# Shaping a minibinder against an HPt domain-containing protein

The target is an HPt domain-containing protein from Leptolyngbya sp. SIO4C1, possibly just one domain of it. Its binding site combines an exposed strand, one face of a helix and the loop after that helix.

Target sequence: MFQNNSGAGTPPVAQGEAPRFEDITHSIKGSLAGLRKVVKTLHKLGYAEPNDWSQPQPDAQTGKWVIVLIKRSRL

Starting minibinder, 79 residues: MSEREIRRQRRRVERLFKRYAPDYEVEVRGSSESLEALTVLYAAAVIGALTDSEEARRLERFARELIRYIRRKEEEAAQ

This is the structural model for those sequences.
């Protein structure tokens, strides 16, 4: 009763533990102008493409803006 | 790079974040062994985006090392 890299064409239910993939959710809150700079910085570093981020959304509770990136990570 | 090194640098990054980006928040959710490193990477990127100082330039170098560490851990987890 174990699962490893045999999951090519994986069934919808993972056995026992976490799925073969999981989503890693990254969120950053701040000013709109600052968030645009953060996206540019991460692109310069080669880690994240600008188009991978969500459109900036206002956070009504704080008055700040938020961007989100979800990366699928293999387990 | 080691997890001890990442914890040491995280404390430094936290101090700089509080100083230069007090109104910013970074959150990373998931079950990766790299979550701490990812959190520190994104915090360093925020600091580097908001200030142009020698400290920010050193954080860029550290951020590139973090990216290599994160990618290596992701490769190890995929085995």
């Amino acid at each position: 009763m174990f699962q490893n890299n045999s999951g090519a064409g994986t069934p919808p239910v993972a056995q026992g533990e976490a799925p073969r993939f999981e989503d890693i959710t990254h969120s950053i809150k701040g000013s709109l102008a600052g968030l645009r700079k953060v996206v540019k910085t991460l692109h310069k570093l080669g880690y994240a493409e600008p188009n991978d981020w969500s459109q900036p959304q206002p956070d009504a509770q704080t008055g700040k803006w938020v961007i989100v990136l979800i990366k699928r990570s293999r387990l | 790079m080691s997890e001890r090194e990442i914890r040491r640098q995280r404390r430094r990054v936290e101090r700089l974040f509080k100083r230069y980006a007090p109104d910013y928040e970074v959150e990373v959710r998931g079950s990766s062994e790299s979550l701490e490193a990812l959190t520190v990477l994104y915090a360093a990127a925020v600091i580097g985006a908001l200030t142009d100082s020698e400290e920010a330039r050193r954080l860029e170098r550290f951020a590139r090392e973090l990216i290599r560490y994160i990618r290596r851990k992701e490769e190890e987890a995929a085995q």

All structures and binding outcomes here come from computation, with nothing measured. Every replacement is in the binder, and each variant is compared with the current lead, which changes only when a variant improves on it.

## 1. E to I at position 60, R to D at position 64

Binder E60 forms a salt bridge with target K44, and both original residues rest against target L45. Is the effect on affinity enhancing, neutral or detrimental?

Neutral, by prediction. The new side chains only graze the target helix, suggesting that the salt bridge is dispensable.

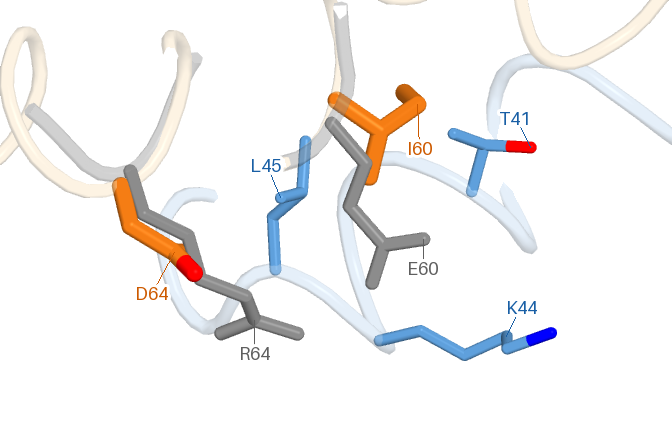
E to I at position 60 and R to D at position 64, with old side chains gray, new ones orange, and target T41, K44 and L45 blue. In every panel, a dashed line is a polar contact in that particular model; the text follows the consensus of the predictions, so the two can differ.

## 2. D to G at position 23, V to I at position 26

Binder D23 makes a backbone hydrogen bond to target K64, while V26 contacts target I28. Would these replacements strengthen binding?

No, predicted binding stays about the same. Glycine keeps the bond, which needs no side chain, while isoleucine only brushes target S27 and I28.

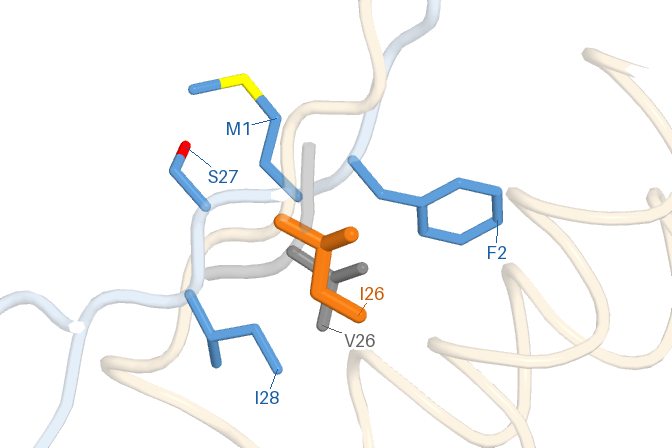
V to I at position 26, near target S27 and I28.

## 3. S to Y at position 31, Y to W at position 42

Binder S31 hydrogen-bonds to target E22, and Y42 sits among target H26, L42, Y47 and W53. Is this variant worth synthesizing for tighter binding?

Probably not; modelled binding looks unchanged. Binder Y31 reaches target G7, G9 and P11, while W42 adds a hydrogen bond to target H26 and contact with L69. Extra contacts need not bring a benefit.

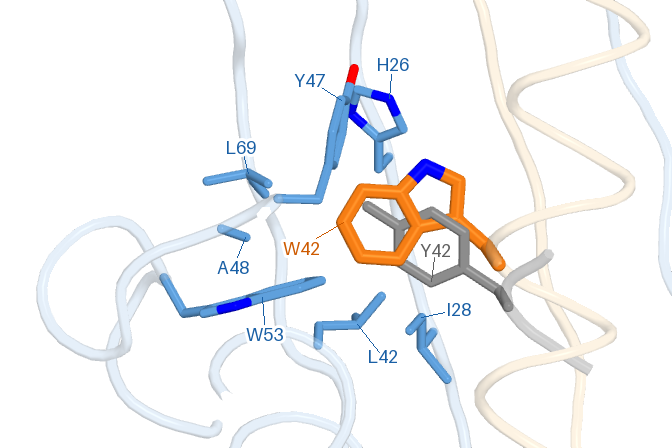
Y to W at position 42, among target H26, L42, Y47, W53 and L69.

## 4. E to F at position 27, R to L at position 29

These binder strand residues pair backbone to backbone with target S27 and T25. How would you classify the replacements' effect on affinity?

It is predicted to be neutral. Both pairings survive, probably because they rely on main-chain atoms, and new contacts near the target's N-terminus bring no evident advantage.

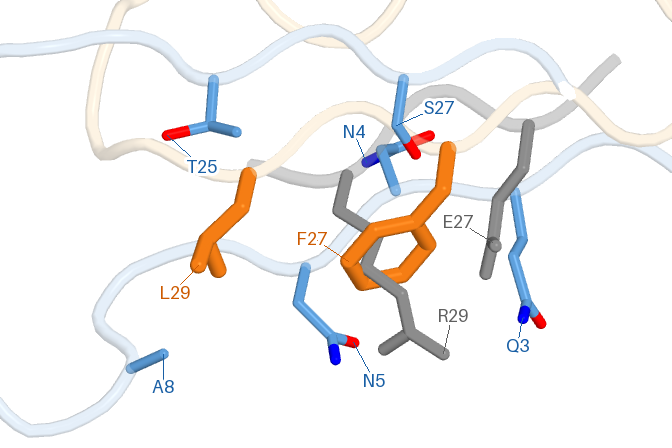
E to F at position 27 and R to L at position 29, near target N5, T25 and S27.

## 5. R to H at position 29, A to Y at position 78

Binder R29 pairs with target T25, and A78, ending helix 3, grazes target R74. Would this variant bind more strongly?

No, computed binding is similar. Histidine keeps the pairing and meets target N5 and A8, while tyrosine leans on target R74. These peripheral contacts seem to matter little.

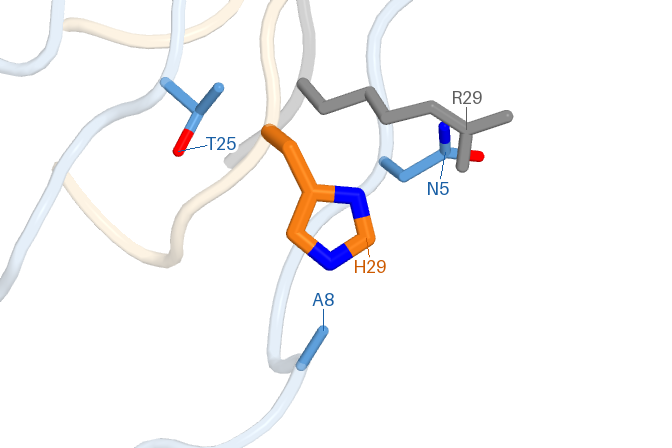
R to H at position 29, near target N5, A8 and T25.

## 6. V to A at position 28, R to K at position 71

Binder V28 lies against target H26, and R71 hydrogen-bonds to the backbone of target G46. If tighter binding is the goal, is this worth making?

Probably not; predicted binding holds level. Alanine only skims target H26, but lysine, also a positively charged donor, preserves the bond. Binder L38 now meets target H26, perhaps compensating.

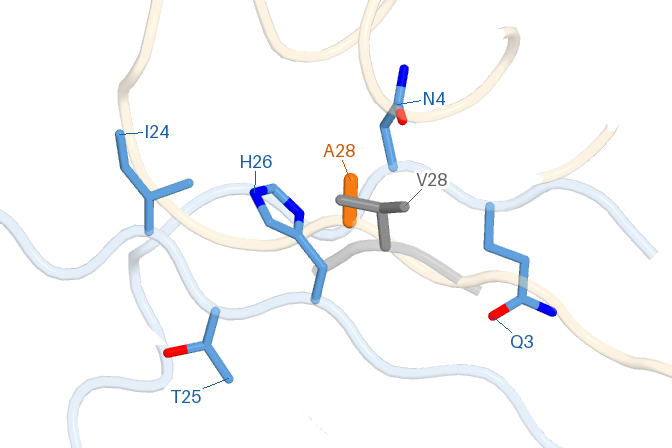
V to A at position 28, near target T25 and H26.

## 7. A to L at position 49, A to F at position 63

Binder A49 fits against target K37 and V38, and A63 against target L45. Is enlarging both enhancing, neutral or detrimental?

The computed effect is neutral. Leucine finds no lasting contact and phenylalanine hardly reaches target L45. The binder shifts, possibly to accommodate the bulk, and helix 2 makes other contacts.

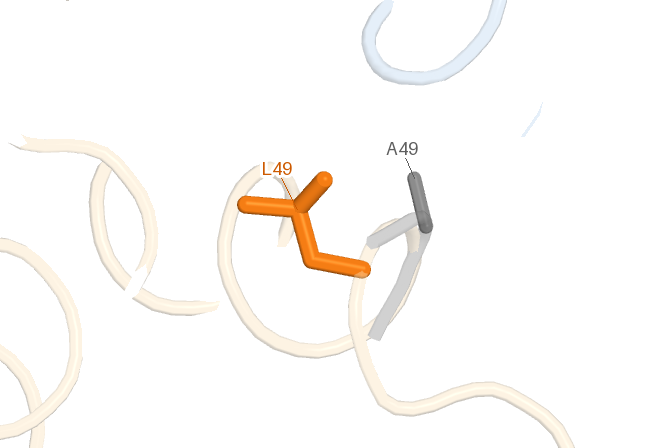
A to L at position 49, with the old binder overlaid on the new pose.

## 8. G to V at position 48, I to N at position 67

Binder G48, in helix 2, has no stable target contact, while I67, in helix 3, touches target L45 and Y47. Would binding get stronger?

Yes, it is predicted to, and this becomes the current lead. Valine meets target T41, while asparagine keeps only target Y47. Replacing flexible glycine may steady the helix, but neither replacement is tested alone.

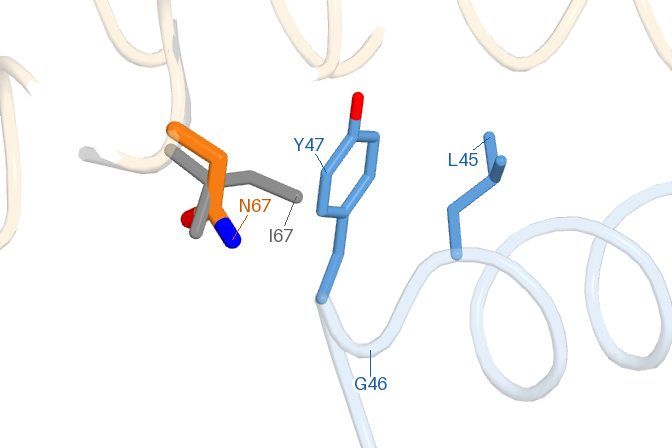
I to N at position 67, near target L45, G46 and Y47.

## 9. L to D at position 35, Y to W at position 42

Binder L35 grazes target I24, and Y42 contacts target H26, L42 and W53. Does this variant merit synthesis as a tighter binder?

No, it is expected to bind worse. Aspartate makes no lasting contact, though tryptophan makes many. Since tryptophan is tolerated in variant 3, suspicion falls on exchanging hydrophobic leucine for a charge.

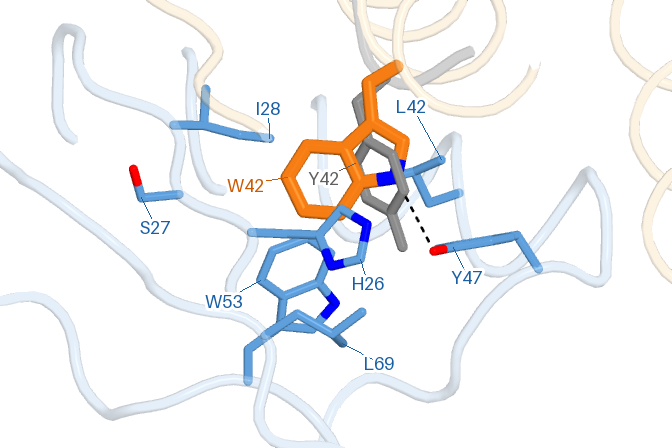
Y to W at position 42, among target H26, I28, Y47 and W53.

## 10. L to W at position 35, A to I at position 63

Binder L35 brushes target I24, while A63 now touches target Y47 and bonds to it through the backbone. Is the effect enhancing, neutral or detrimental?

Detrimental, in the prediction. Tryptophan finds no steady partner, isoleucine meets target L45 instead, and binder R71 loses its bond to target G46. Either larger side chain might disturb how the helices sit.

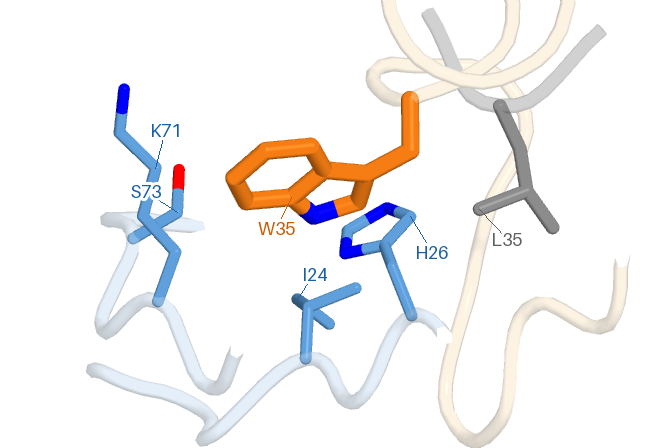
L to W at position 35, with target I24, H26, K71 and S73.

## 11. V to I at position 46, A to N at position 49

Both original residues contact target V38, and binder A49 also meets target K37 and T41. With these replacements, would binding strengthen?

No, predicted binding weakens sharply. Isoleucine retains target V38; asparagine loses it and hydrogen-bonds to target T41, which binder V48 no longer rests against. A polar group may suit this snug, partly hydrophobic patch poorly, though isoleucine could share the blame.

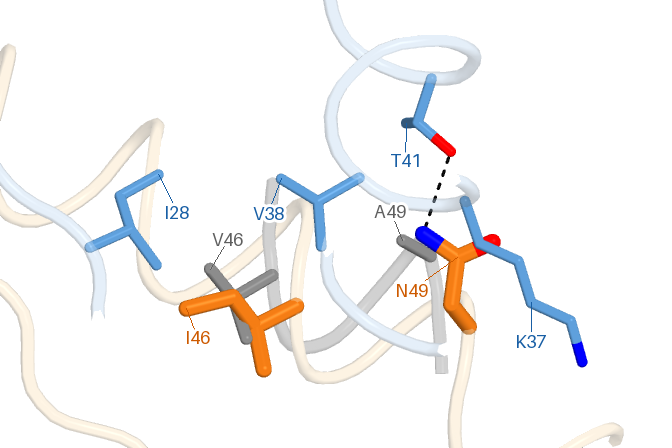
A to N at position 49 and V to I at position 46, near target K37, V38 and T41.

## 12. L to F at position 35, A to V at position 77

Binder L35 and A77 lightly touch target I24 and L75, respectively. Is this variant worth making for higher affinity?

No, modelled binding is worse. Valine reaches target R74, but phenylalanine has no stable contact. Every variant replacing binder L35 fares worse, hinting at a structural role that its slight target contact does not explain, although each carries a second replacement.

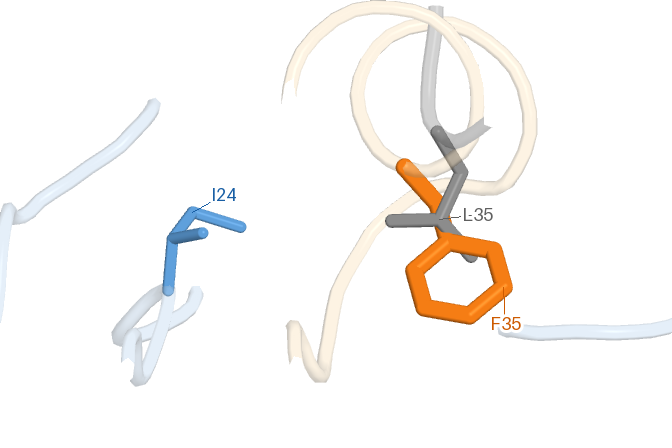
L to F at position 35, with target I24.

## 13. E to T at position 27, L to M at position 41

Binder E27 pairs with target S27, and L41 rests on target Y47. Does this variant enhance affinity, reduce it or leave it alone?

Predicted affinity is about unchanged. Threonine keeps the pairing and methionine the hydrophobic contact, which may suffice even though binder R71 loses its bond.

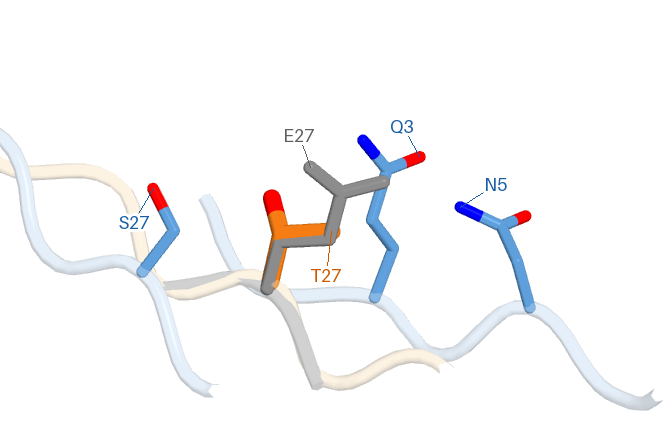
E to T at position 27, near target Q3, N5 and S27, with the old binder overlaid on the new pose.

## 14. A to M at position 43, N to I at position 67

Binder A43 has no persistent target contact, and N67 touches target Y47. Would a binder with these replacements hold more tightly?

Yes, computed binding strengthens, making this the current lead. The restored isoleucine spans target L45 and Y47, a plausible hydrophobic match. Methionine makes no steady contact but might act indirectly, since binder L38 and Y42 gain interactions with target H26. The credit cannot be divided.

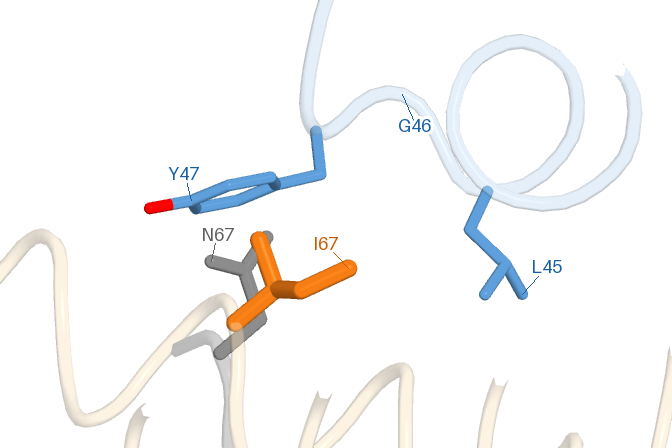
N to I at position 67, near target L45, G46 and Y47.

## 15. E to S at position 25, V to H at position 26

Binder E25 pairs with and lies along target K29 and forms a salt bridge with target K64. Binder V26 now grazes target S27 and I28. Is synthesis worthwhile for tighter binding?

No, it is predicted to bind worse. Serine retains only the backbone pairing, and histidine adds no contact. Losing glutamate's reach and charge is a possible cause.

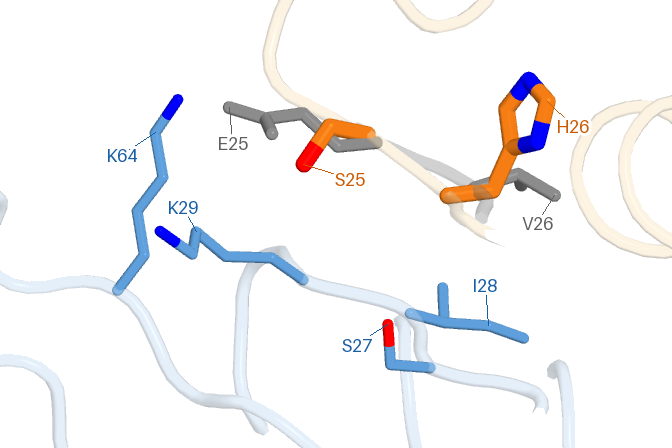
E to S at position 25 and V to H at position 26, near target S27, I28, K29 and K64.

## 16. V to A at position 48, R to H at position 71

Binder V48 contacts target T41, and R71 bonds to target G46. Is the effect enhancing, neutral or detrimental?

Neutral, as modelled. Alanine scarcely reaches target T41 and histidine loses the bond, so neither interaction appears essential.

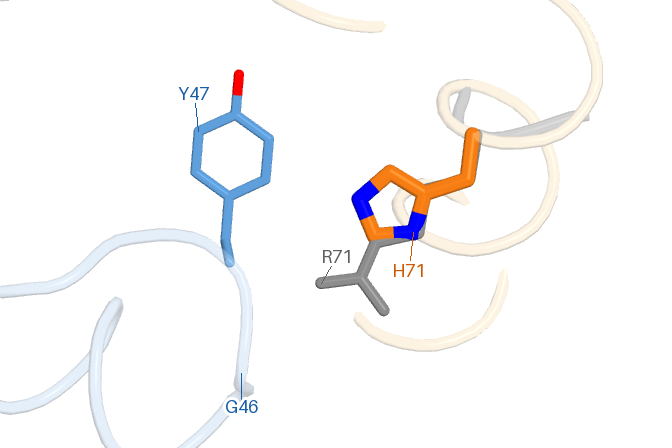
R to H at position 71, with target G46 and Y47.

## 17. Y to I at position 24, R to T at position 29

Binder Y24, in a loop, covers target G30 and G34 and hydrogen-bonds to target S31. Binder R29 pairs with target T25. Would binding get stronger?

No, it is expected to weaken. Threonine keeps the pairing, but isoleucine makes only glancing contacts. Position 29 tolerates other replacements, so the likelier cause is losing tyrosine's hydroxyl and its flat ring over the glycines.

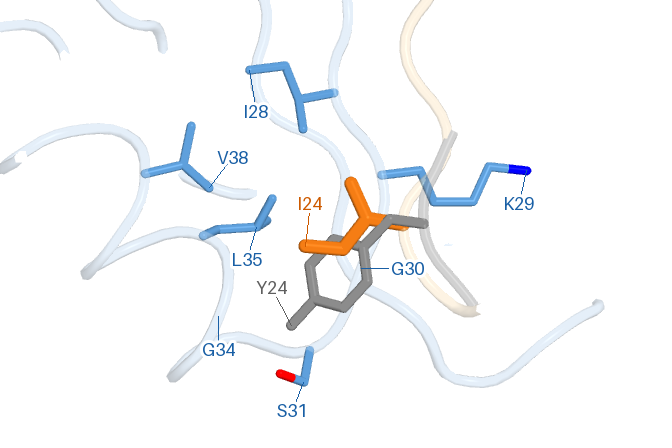
Y to I at position 24, near target G30, S31 and G34.

## 18. S to G at position 31, Y to L at position 42

Binder S31 now skims target E22 and I24. Binder Y42 hydrogen-bonds to target H26 and also contacts target I28, L42, Y47 and W53. Is this variant worth synthesizing for tighter binding?

Yes, likely so: predicted binding improves, and it becomes the current lead. Glycine's backbone bonds to target E22, leucine settles against target H26 and I28, and binder V26 regains target I28. A more flexible loop, a smaller hydrophobic side chain or both may improve the fit along the strand.

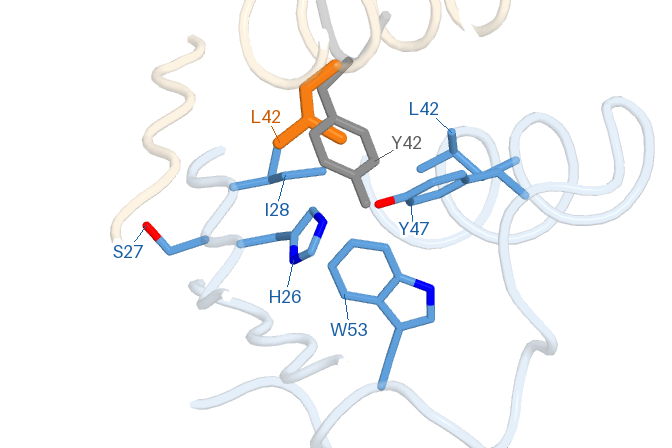
Y to L at position 42, near target H26, I28 and Y47.

## What this target wants

Variant 18 is the best overall, with far better predicted binding than the start. It carries S to G at position 31, Y to L at position 42, A to M at position 43 and G to V at position 48.

Final sequence: MSEREIRRQRRRVERLFKRYAPDYEVEVRGGSESLEALTVLLMAAVIVALTDSEEARRLERFARELIRYIRRKEEEAAQ

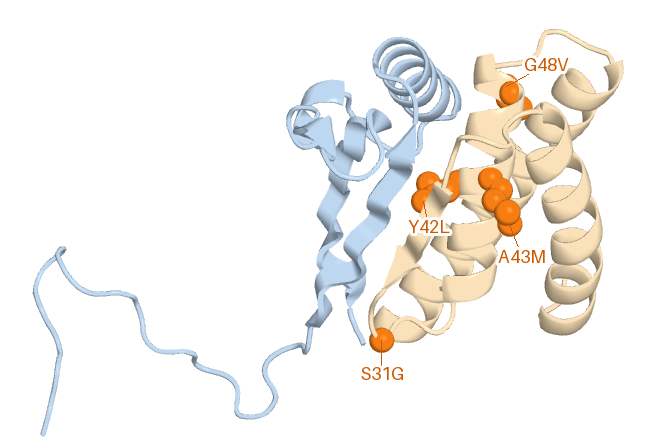
The final complex, with the target pale blue, the binder pale orange and side chains that differ from the start as orange spheres.

The predictions favor a binder strand whose backbone at positions 25, 27 and 29 pairs with target K29, S27 and T25. Binder side chains can vary at 27 and 29, whereas tyrosine at 24 and glutamate at 25 appear worth keeping.

On the binder's helices, they favor hydrophobic contacts: leucine at 42 against target H26 and I28, small nonpolar residues at 45, 46, 48 and 49 along the target helix, and isoleucine at 67 against target L45 and Y47. That leucine is favored together with glycine at 31, and that isoleucine together with methionine at 43.

Variants that replace binder L35, remove the ring at 24, combine serine at 25 with histidine at 26, or above all combine isoleucine at 46 with asparagine at 49 are predicted to bind worse. Because the replacements come in pairs, each single-position preference remains an inference.